Interviewer: The target is the secretion system C-terminal sorting domain-containing protein from Phaeodactylibacter xiamenensis.

Target sequence: MNCFHQDDMVEWQLGDCMLTNTKTEEVPAEAITCYPNPATDALFLFTTRDHLIDRVAIFNLGGRPIAETILQGGQPLSVRELSKGIYAVTVIFEDGAVGRTKFVKQ

Starting minibinder: SEEANALIEFAEKVEAELIREIGEGEELVSRETRNKMLNLLYYAANMMGDEELYREYKRKIKSAKTPREAREVIQEIKRILEEYKRRN

Predicted starting complex, target first:
Amino acid sequence: MNCFHQDDMVEWQLGDCMLTNTKTEEVPAEAITCYPNPATDALFLFTTRDHLIDRVAIFNLGGRPIAETILQGGQPLSVRELSKGIYAVTVIFEDGAVGRTKFVKQ
Amino acid sequence: SEEANALIEFAEKVEAELIREIGEGEELVSRETRNKMLNLLYYAANMMGDEELYREYKRKIKSAKTPREAREVIQEIKRILEEYKRRN
């Protein structure tokens, strides 16, 4: 896929891919649970959807991306290095749908 | 094991949801609750490195139609997590 060529995929992670454009279905925030919240070291992401979460990005309050990872292998995200505060989380599900939620780092 | 503790605590939250569904007379476990159980199982099985556990309990979760049946399954998963925590 190219990033503004045929599918008009919009780069939200600075690689000019992804997550931002055509055919993107947005899911309600309630479909995604960050646990524990507040978090200290590890963050588990649970979903009420039938589709697994594929990729996750974490943003600070200013909208600046802090971390991005492929959520494979059934491992939680490490948030130990993050400063205390509120963070936004964007997830991409395996079917291409997008969800957004927040957690508190303590 | 902070990860095991977090998963046990989440299992307790899911069980509380099921207890409420039982008390409200719900005939079928909600799809949302079932999916939370599947997610929990996925994290637990990967933490333990136990693919057979994943396959067995995925089948049990999908077969649990009522909140009472689902509660029995989450209680089993919680006991497995507690045993893993004790050994590790």
């Amino acid at each position: 896929m190219n990033c503004f060529h045929q599918d008009d995929m919009v780069e939200w992670q600075l690689g000019d891919c992804m997550l931002t454009n055509t055919k993107t279905e947005e899911v309600p925030a309630e479909a995604i649970t960050c646990y524990p919240n507040p978090a200290t070291d590890a963050l588990f992401l649970f979903t009420t959807r039938d589709h697994l979460i594929d990729r996750v990005a974490i943003f600070n309050l200013g909208g600046r991306p802090i971390a991005e990872t492929i959520l494979q292998g059934g491992q939680p995200l490490s948030v130990r290095e993050l400063s205390k505060g509120i963070y936004a989380v964007t997830v991409i599900f395996e079917d291409g749908a997008v969800g957004r939620t927040k957690f508190v780092k303590q | 094991s902070e990860e095991a503790n977090a998963l046990i605590e989440f299992a307790e939250k899911v069980e509380a949801e099921l207890i409420r569904e039982i008390g409200e007379g719900e005939e079928l476990v909600s799809r949302e609750t079932r999916n939370k159980m599947l997610n929990l199982l996925y994290y637990a099985a990967n933490m333990m490195g136990d693919e057979e556990l994943y396959r067995e309990y995925k089948r049990k979760i999908k077969s649990a139609k009522t909140p009472r049946e689902a509660r029995e399954v989450i209680q089993e998963i919680k006991r497995i997590l507690e045993e893993y925590k004790r050994r590790n």

Designer: All structures and binding outcomes here are computed predictions, not measurements.

Interviewer: What does valine in place of Arg34, in the binder's second helix, do?

Designer: It is predicted to improve binding, and the variant becomes the incumbent. Neither side chain keeps steady contact with the target, so the contacts don't explain the gain.

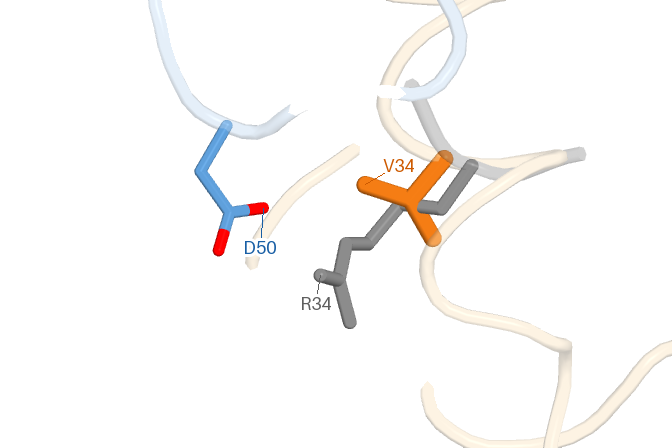
Valine in place of Arg34, with the old side chain gray, the new one orange and the target's Asp50 blue. These views use one predicted model apiece and draw its polar contacts as dashes; the description keeps to bonds found in a majority of the models.

Interviewer: What about tyrosine in place of Arg31 with lysine in place of Tyr43, both in that helix?

Designer: The pair is predicted to impair binding severely. Arg31 forms a salt bridge with the target's Asp50. Tyr43 lies against the target's Phe44, Leu45, Phe46, Gly74 and Gln75, and hydrogen-bonds to the Leu45 backbone. The variant has no reliable placement, and either loss could be responsible.

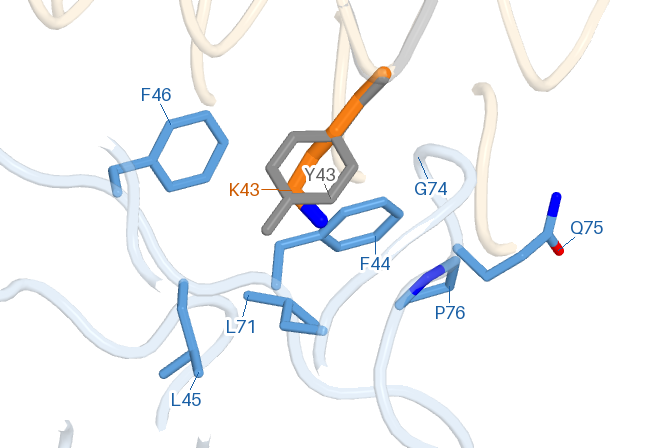
Lysine in place of Tyr43, overlaid on the earlier pose near the target's Phe44, Leu45 and Phe46.

Interviewer: And leucine in place of Tyr43, alone?

Designer: Affinity is expected to fall sharply, and the binding position becomes uncertain. Leucine is hydrophobic but lacks tyrosine's broad ring and hydroxyl, so greasiness alone seems insufficient here.

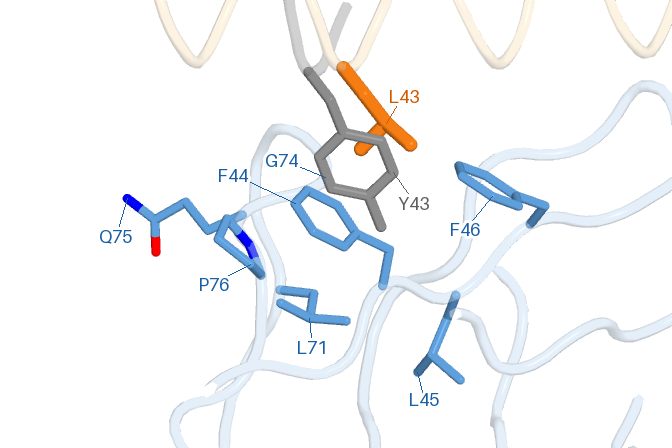
Leucine in place of Tyr43, with the target's Phe44, Leu45 and Phe46.

Interviewer: How about isoleucine in place of Glu3, in the first helix, with serine in place of Asn46, in the second?

Designer: Together they are predicted to be deleterious. Isoleucine touches the target's Phe44 and Pro76, as glutamate does, and serine keeps asparagine's contact with the target's Gly74. Unchanged partners leave the decline unexplained.

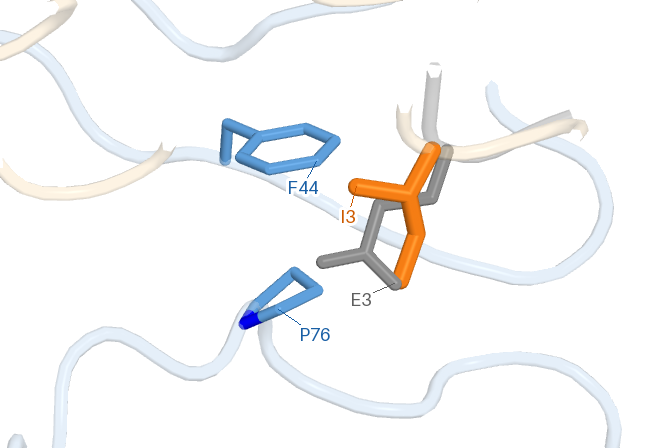
Isoleucine in place of Glu3, with the target's Phe44 and Pro76.

Interviewer: What happens with asparagine in place of Tyr43?

Designer: That is predicted to be strongly deleterious, with no dependable binding arrangement. Asparagine can hydrogen-bond, but is probably too short to reach the target's Leu45 backbone while covering the neighboring phenylalanines.

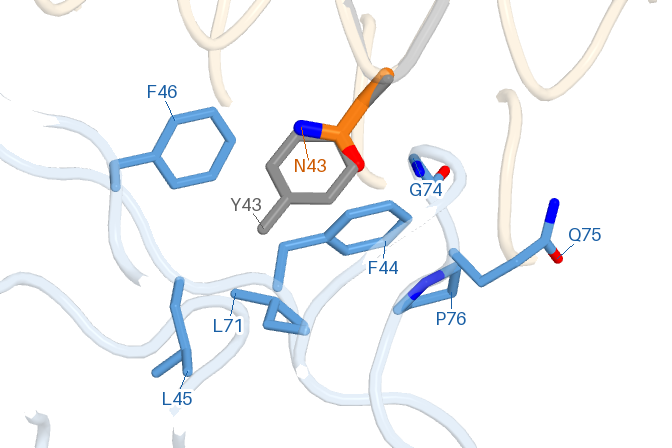
Asparagine in place of Tyr43, overlaid on the earlier pose near the target's Phe44, Leu45 and Phe46.

Interviewer: Take alanine in place of Leu7, in the first helix, and alanine in place of Tyr43.

Designer: A large loss of affinity is expected. Both original side chains rest on the target's Phe44, and cutting them to methyl groups presumably leaves that ring poorly covered. No convincing complex emerges, and this trial cannot divide the blame.

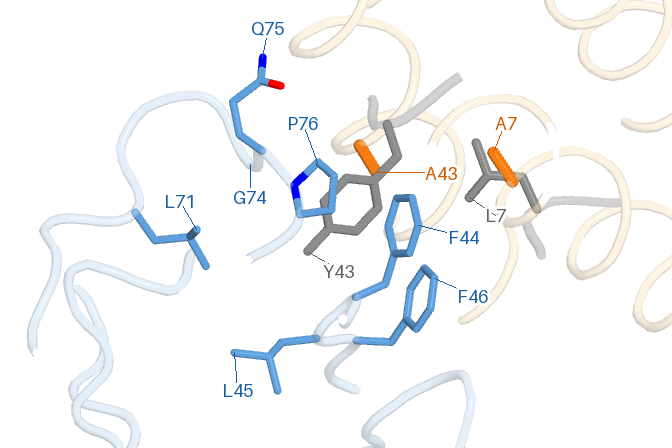
Alanines in place of Leu7 and Tyr43, with the target's Phe44, Leu45 and Phe46.

Interviewer: And asparagine in place of Glu32, in the second helix, with methionine in place of Tyr43?

Designer: Binding is predicted to be badly impaired. Glu32 leans on the target's Thr48 in the incumbent, whereas the variant cannot be placed with confidence. Flexible methionine may be a poor substitute for a flat ring, though the other edit could contribute.

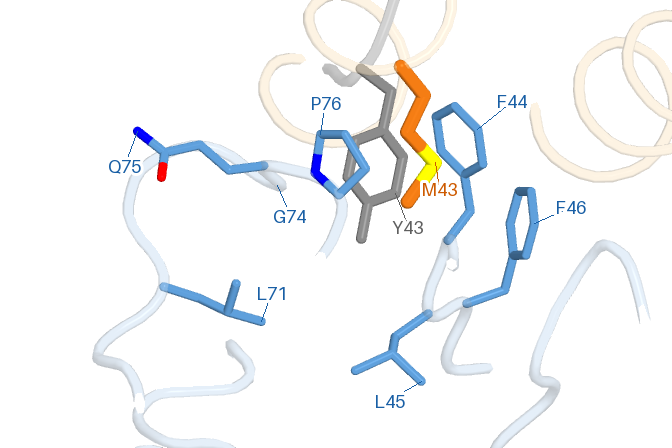
Methionine in place of Tyr43, with the target's Phe44, Leu45 and Phe46.

Interviewer: What of leucine in place of Phe10, in the first helix, with glycine in place of Asn39, in the second?

Designer: These are expected to reduce affinity greatly. Phe10 contacts the target's Tyr35 and Phe46, while Asn39 meets the same Phe46 and hydrogen-bonds to the target's Thr47 backbone. The variant's position is unresolved. It gives up a ring and an amide, and glycine can destabilize a helix, so several causes are plausible.

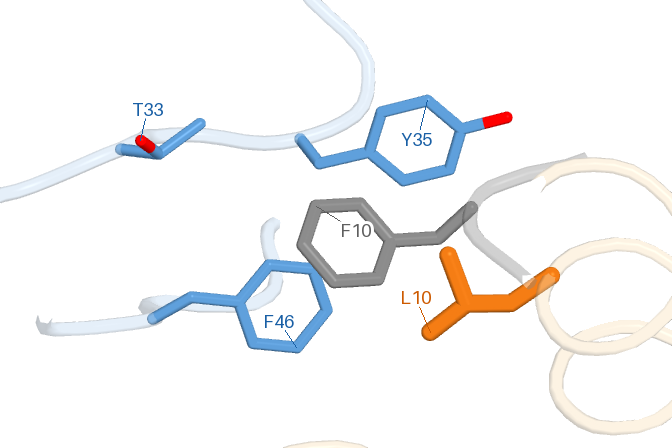
Leucine in place of Phe10, with the target's Tyr35 and Phe46.

Interviewer: Suppose we put valine in place of Leu7 and isoleucine in place of Leu40, one in each helix.

Designer: The combination is predicted to be highly deleterious. Leu7 sits against the target's Phe44 and Leu40 only grazes its Phe46; afterward there is no trustworthy pose. Both replacements branch close to the backbone, which may suit these helices less well.

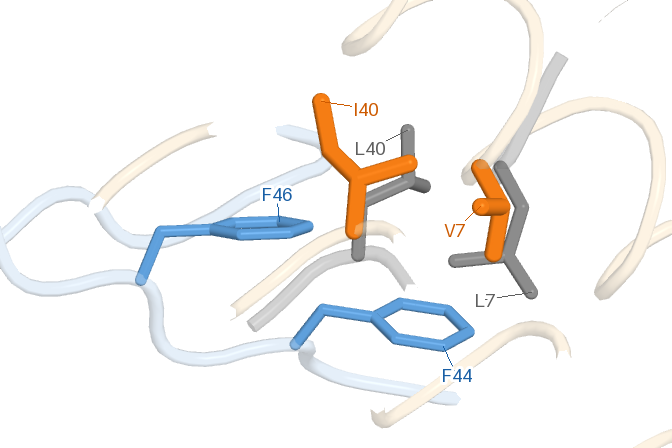
Valine in place of Leu7 and isoleucine in place of Leu40, with the target's Phe44 and Phe46.

Interviewer: How does lysine in place of Ala6, in the first helix, fare?

Designer: It is predicted to impair binding. Alanine touches the target's Phe44, and lysine also reaches its Tyr35 and Pro36. But the binder's Glu9 stops packing against that tyrosine, suggesting that the longer side chain crowds a neighbor.

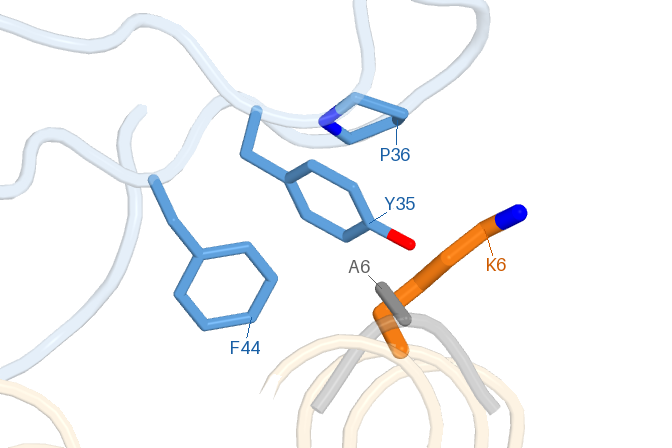
Lysine in place of Ala6, with the target's Tyr35, Pro36 and Phe44.

Interviewer: And leucine in place of Lys36, in the second helix?

Designer: This is expected to enhance affinity, and it joins Val34 in the incumbent. Lysine contacts just the target's Thr48, while leucine also meets Phe46 and Thr47. An uncharged, hydrophobic side chain probably fits better beside that aromatic ring.

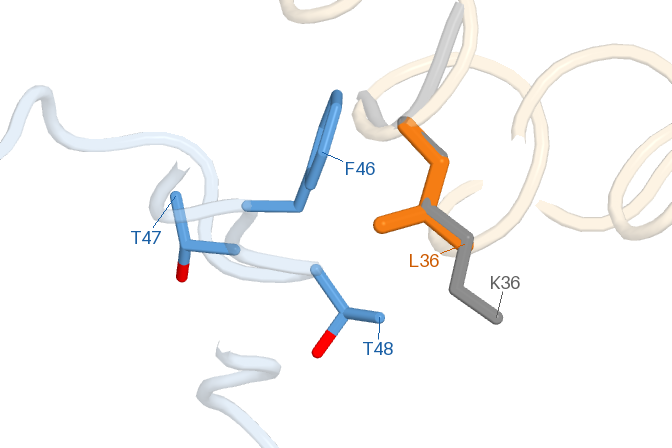
Leucine in place of Lys36, with the target's Phe46, Thr47 and Thr48.

Interviewer: What does valine in place of Leu7 do by itself?

Designer: It is predicted to impair binding greatly. Valine still touches the target's Phe44, but being shorter may fill the space less snugly. This edit could therefore account for the earlier loss alongside Ile40, although the incumbent has since changed.

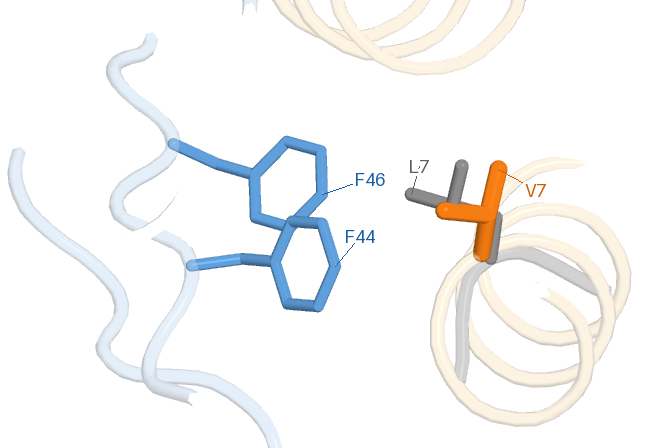
Valine in place of Leu7, with the target's Phe44 and Phe46.

Interviewer: What about valine in place of Glu3 with tyrosine in place of Asn35, in the second helix?

Designer: Affinity is expected to drop steeply. Asn35 hydrogen-bonds to the target's Asp50 and to the backbone of its Thr48 and Arg49. Tyrosine lies against those residues without the bonds. Valine keeps the target's Phe44 but loses Pro76, and the binder's Ala6, Arg31 and Leu36 also shed contacts. The missing hydrogen bonds are a likely cause, though the edits aren't separated.

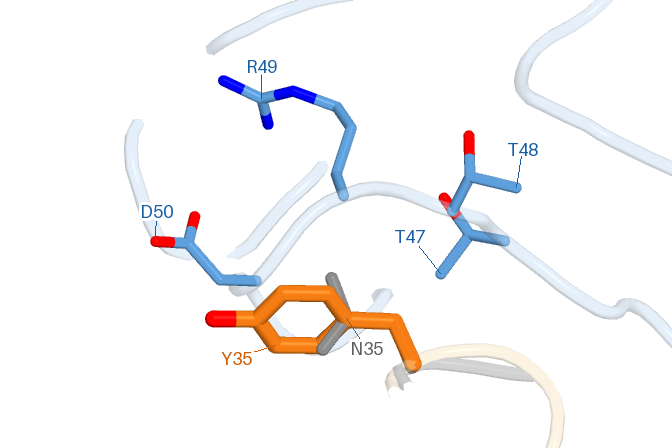
Tyrosine in place of Asn35, with the target's Thr48, Arg49 and Asp50.

Interviewer: And isoleucine in place of Phe10?

Designer: The edit is predicted to be very deleterious. Isoleucine retains the target's Tyr35 and Phe46 as partners. Elsewhere, Tyr43 gains the target's Pro76, but Arg31 loses packing on the target's Asp50 and Leu36 on its Thr47. A ring between those aromatic residues may seat the whole binder better.

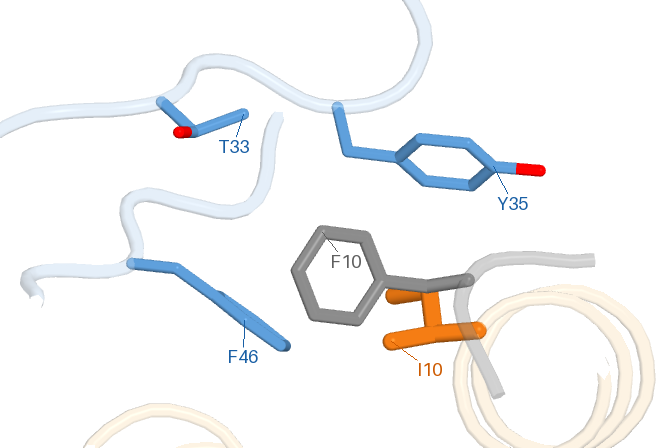
Isoleucine in place of Phe10, with the target's Tyr35 and Phe46.

Interviewer: What comes of alanine in place of Tyr43 on its own?

Designer: It is expected to reduce affinity, though less drastically than the earlier edits here, which were made on a binder without Leu36. Alanine keeps only the target's Phe44 and Gly74, losing the backbone hydrogen bond. The binder's Leu36 and Leu40 also come off the target's Phe46, so tyrosine appears to support the surrounding packing.

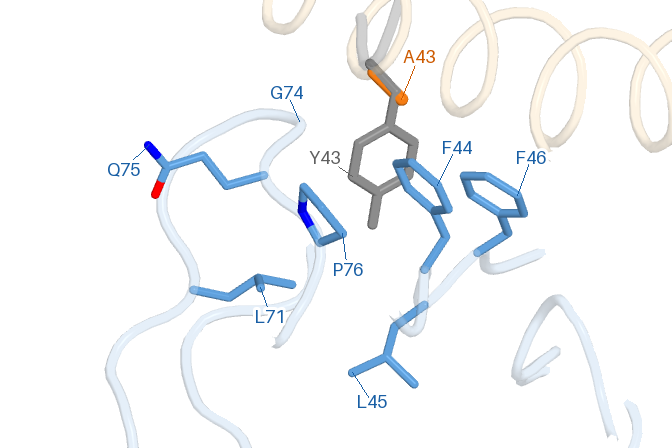
Alanine in place of Tyr43, with the target's Phe44, Phe46 and Gly74.

Interviewer: How about aspartate in place of Asn35?

Designer: Binding is predicted to be heavily impaired. Aspartate keeps a contact with the target's Thr48 but none of the hydrogen bonds. Arg31 loses its salt bridge, and Leu36 leaves the target's Phe46. Despite its similar shape, aspartate lacks the amide's hydrogen donor and probably repels the target's Asp50.

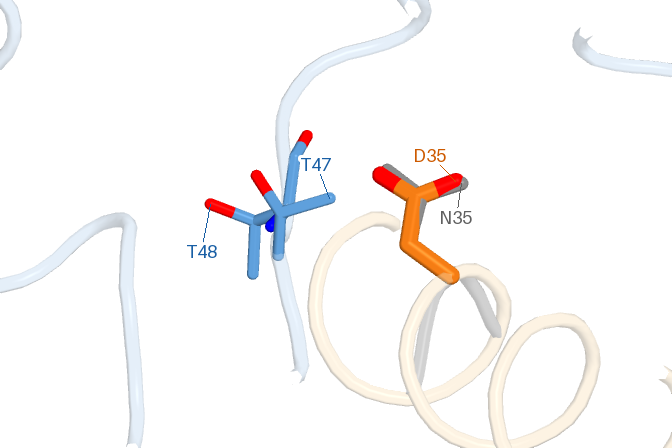
Aspartate in place of Asn35, with the earlier binder overlaid on the new pose near the target's Thr47 and Thr48.

Interviewer: And lysine in place of Glu3 with arginine in place of Tyr42, in the second helix?

Designer: The pair is predicted to be beneficial, and both edits enter the incumbent. Lysine keeps the target's Phe44 and Pro76 and adds its Ala42. Arginine lies along the target's Gly73 and Gly74, as tyrosine does. The binder's Tyr43 gains the target's Pro76, and the binder's Asn46 now hydrogen-bonds to the Gly73 backbone. Added positive charge may suit a target with Asp41 nearby, but neither edit can be credited alone.

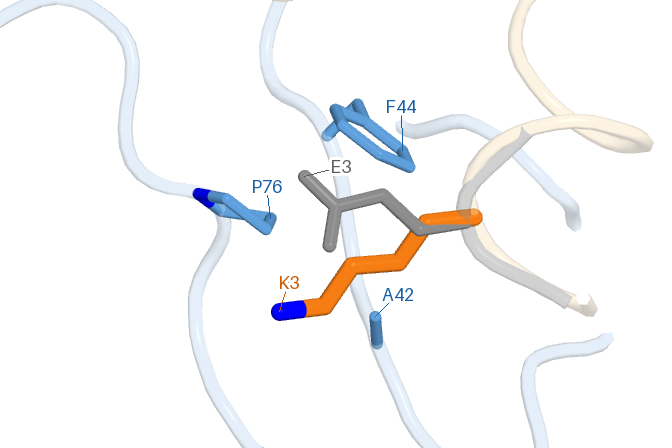
Lysine in place of Glu3, with the target's Ala42, Phe44 and Pro76.

Interviewer: What does lysine in place of Arg31 do?

Designer: It is predicted to be neutral, so the incumbent stays. Arginine's salt bridge with the target's Asp50 gives way to a glancing contact, and the binder's Asn35 loses its hydrogen bond to that aspartate. Those particular links may be dispensable while a positive charge remains nearby.

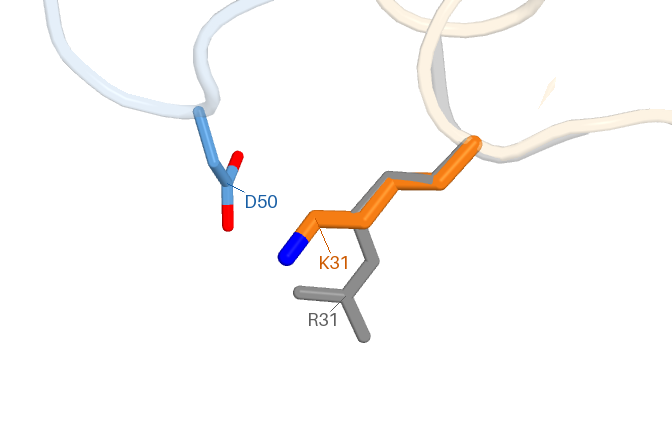
Lysine in place of Arg31, with the target's Asp50.

Interviewer: Which design is best overall?

Designer: The one carrying Lys3, Val34, Leu36 and Arg42. It is predicted to bind far better than the starting design, with a confidently modelled interface.

Final sequence: SEKANALIEFAEKVEAELIREIGEGEELVSRETVNLMLNLLRYAANMMGDEELYREYKRKIKSAKTPREAREVIQEIKRILEEYKRRN

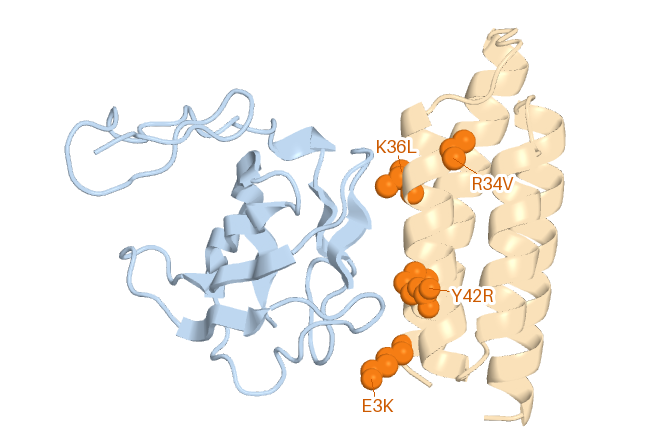
The final complex, with the target pale blue, the binder pale orange and the side chains that differ from the start as orange spheres.

Interviewer: What does this target want from a binder?

Designer: The predictions favor close coverage of the aromatic strand surface formed by its Tyr35, Phe44 and Phe46. On the binder, that means aromatic rings at Phe10 and Tyr43, leucines at 7 and 36, and a small residue at 6.

They also favor hydrogen bonds to the target's backbone, through the binder's Tyr43 and the neutral amide of Asn35. The binder's Asn39 and Asn46 make such bonds too, but are never edited alone. Lys3 and Arg42 are favored as a pair, Val34 helps for unclear reasons, and position 31 accepts arginine or lysine.

The predictions argue against replacing those rings, shortening Leu7, putting lysine at 6 or bringing a negative charge toward the target's Asp50. Touching the same target residues is not enough; the side chain's shape and hydrogen bonding appear to matter as well.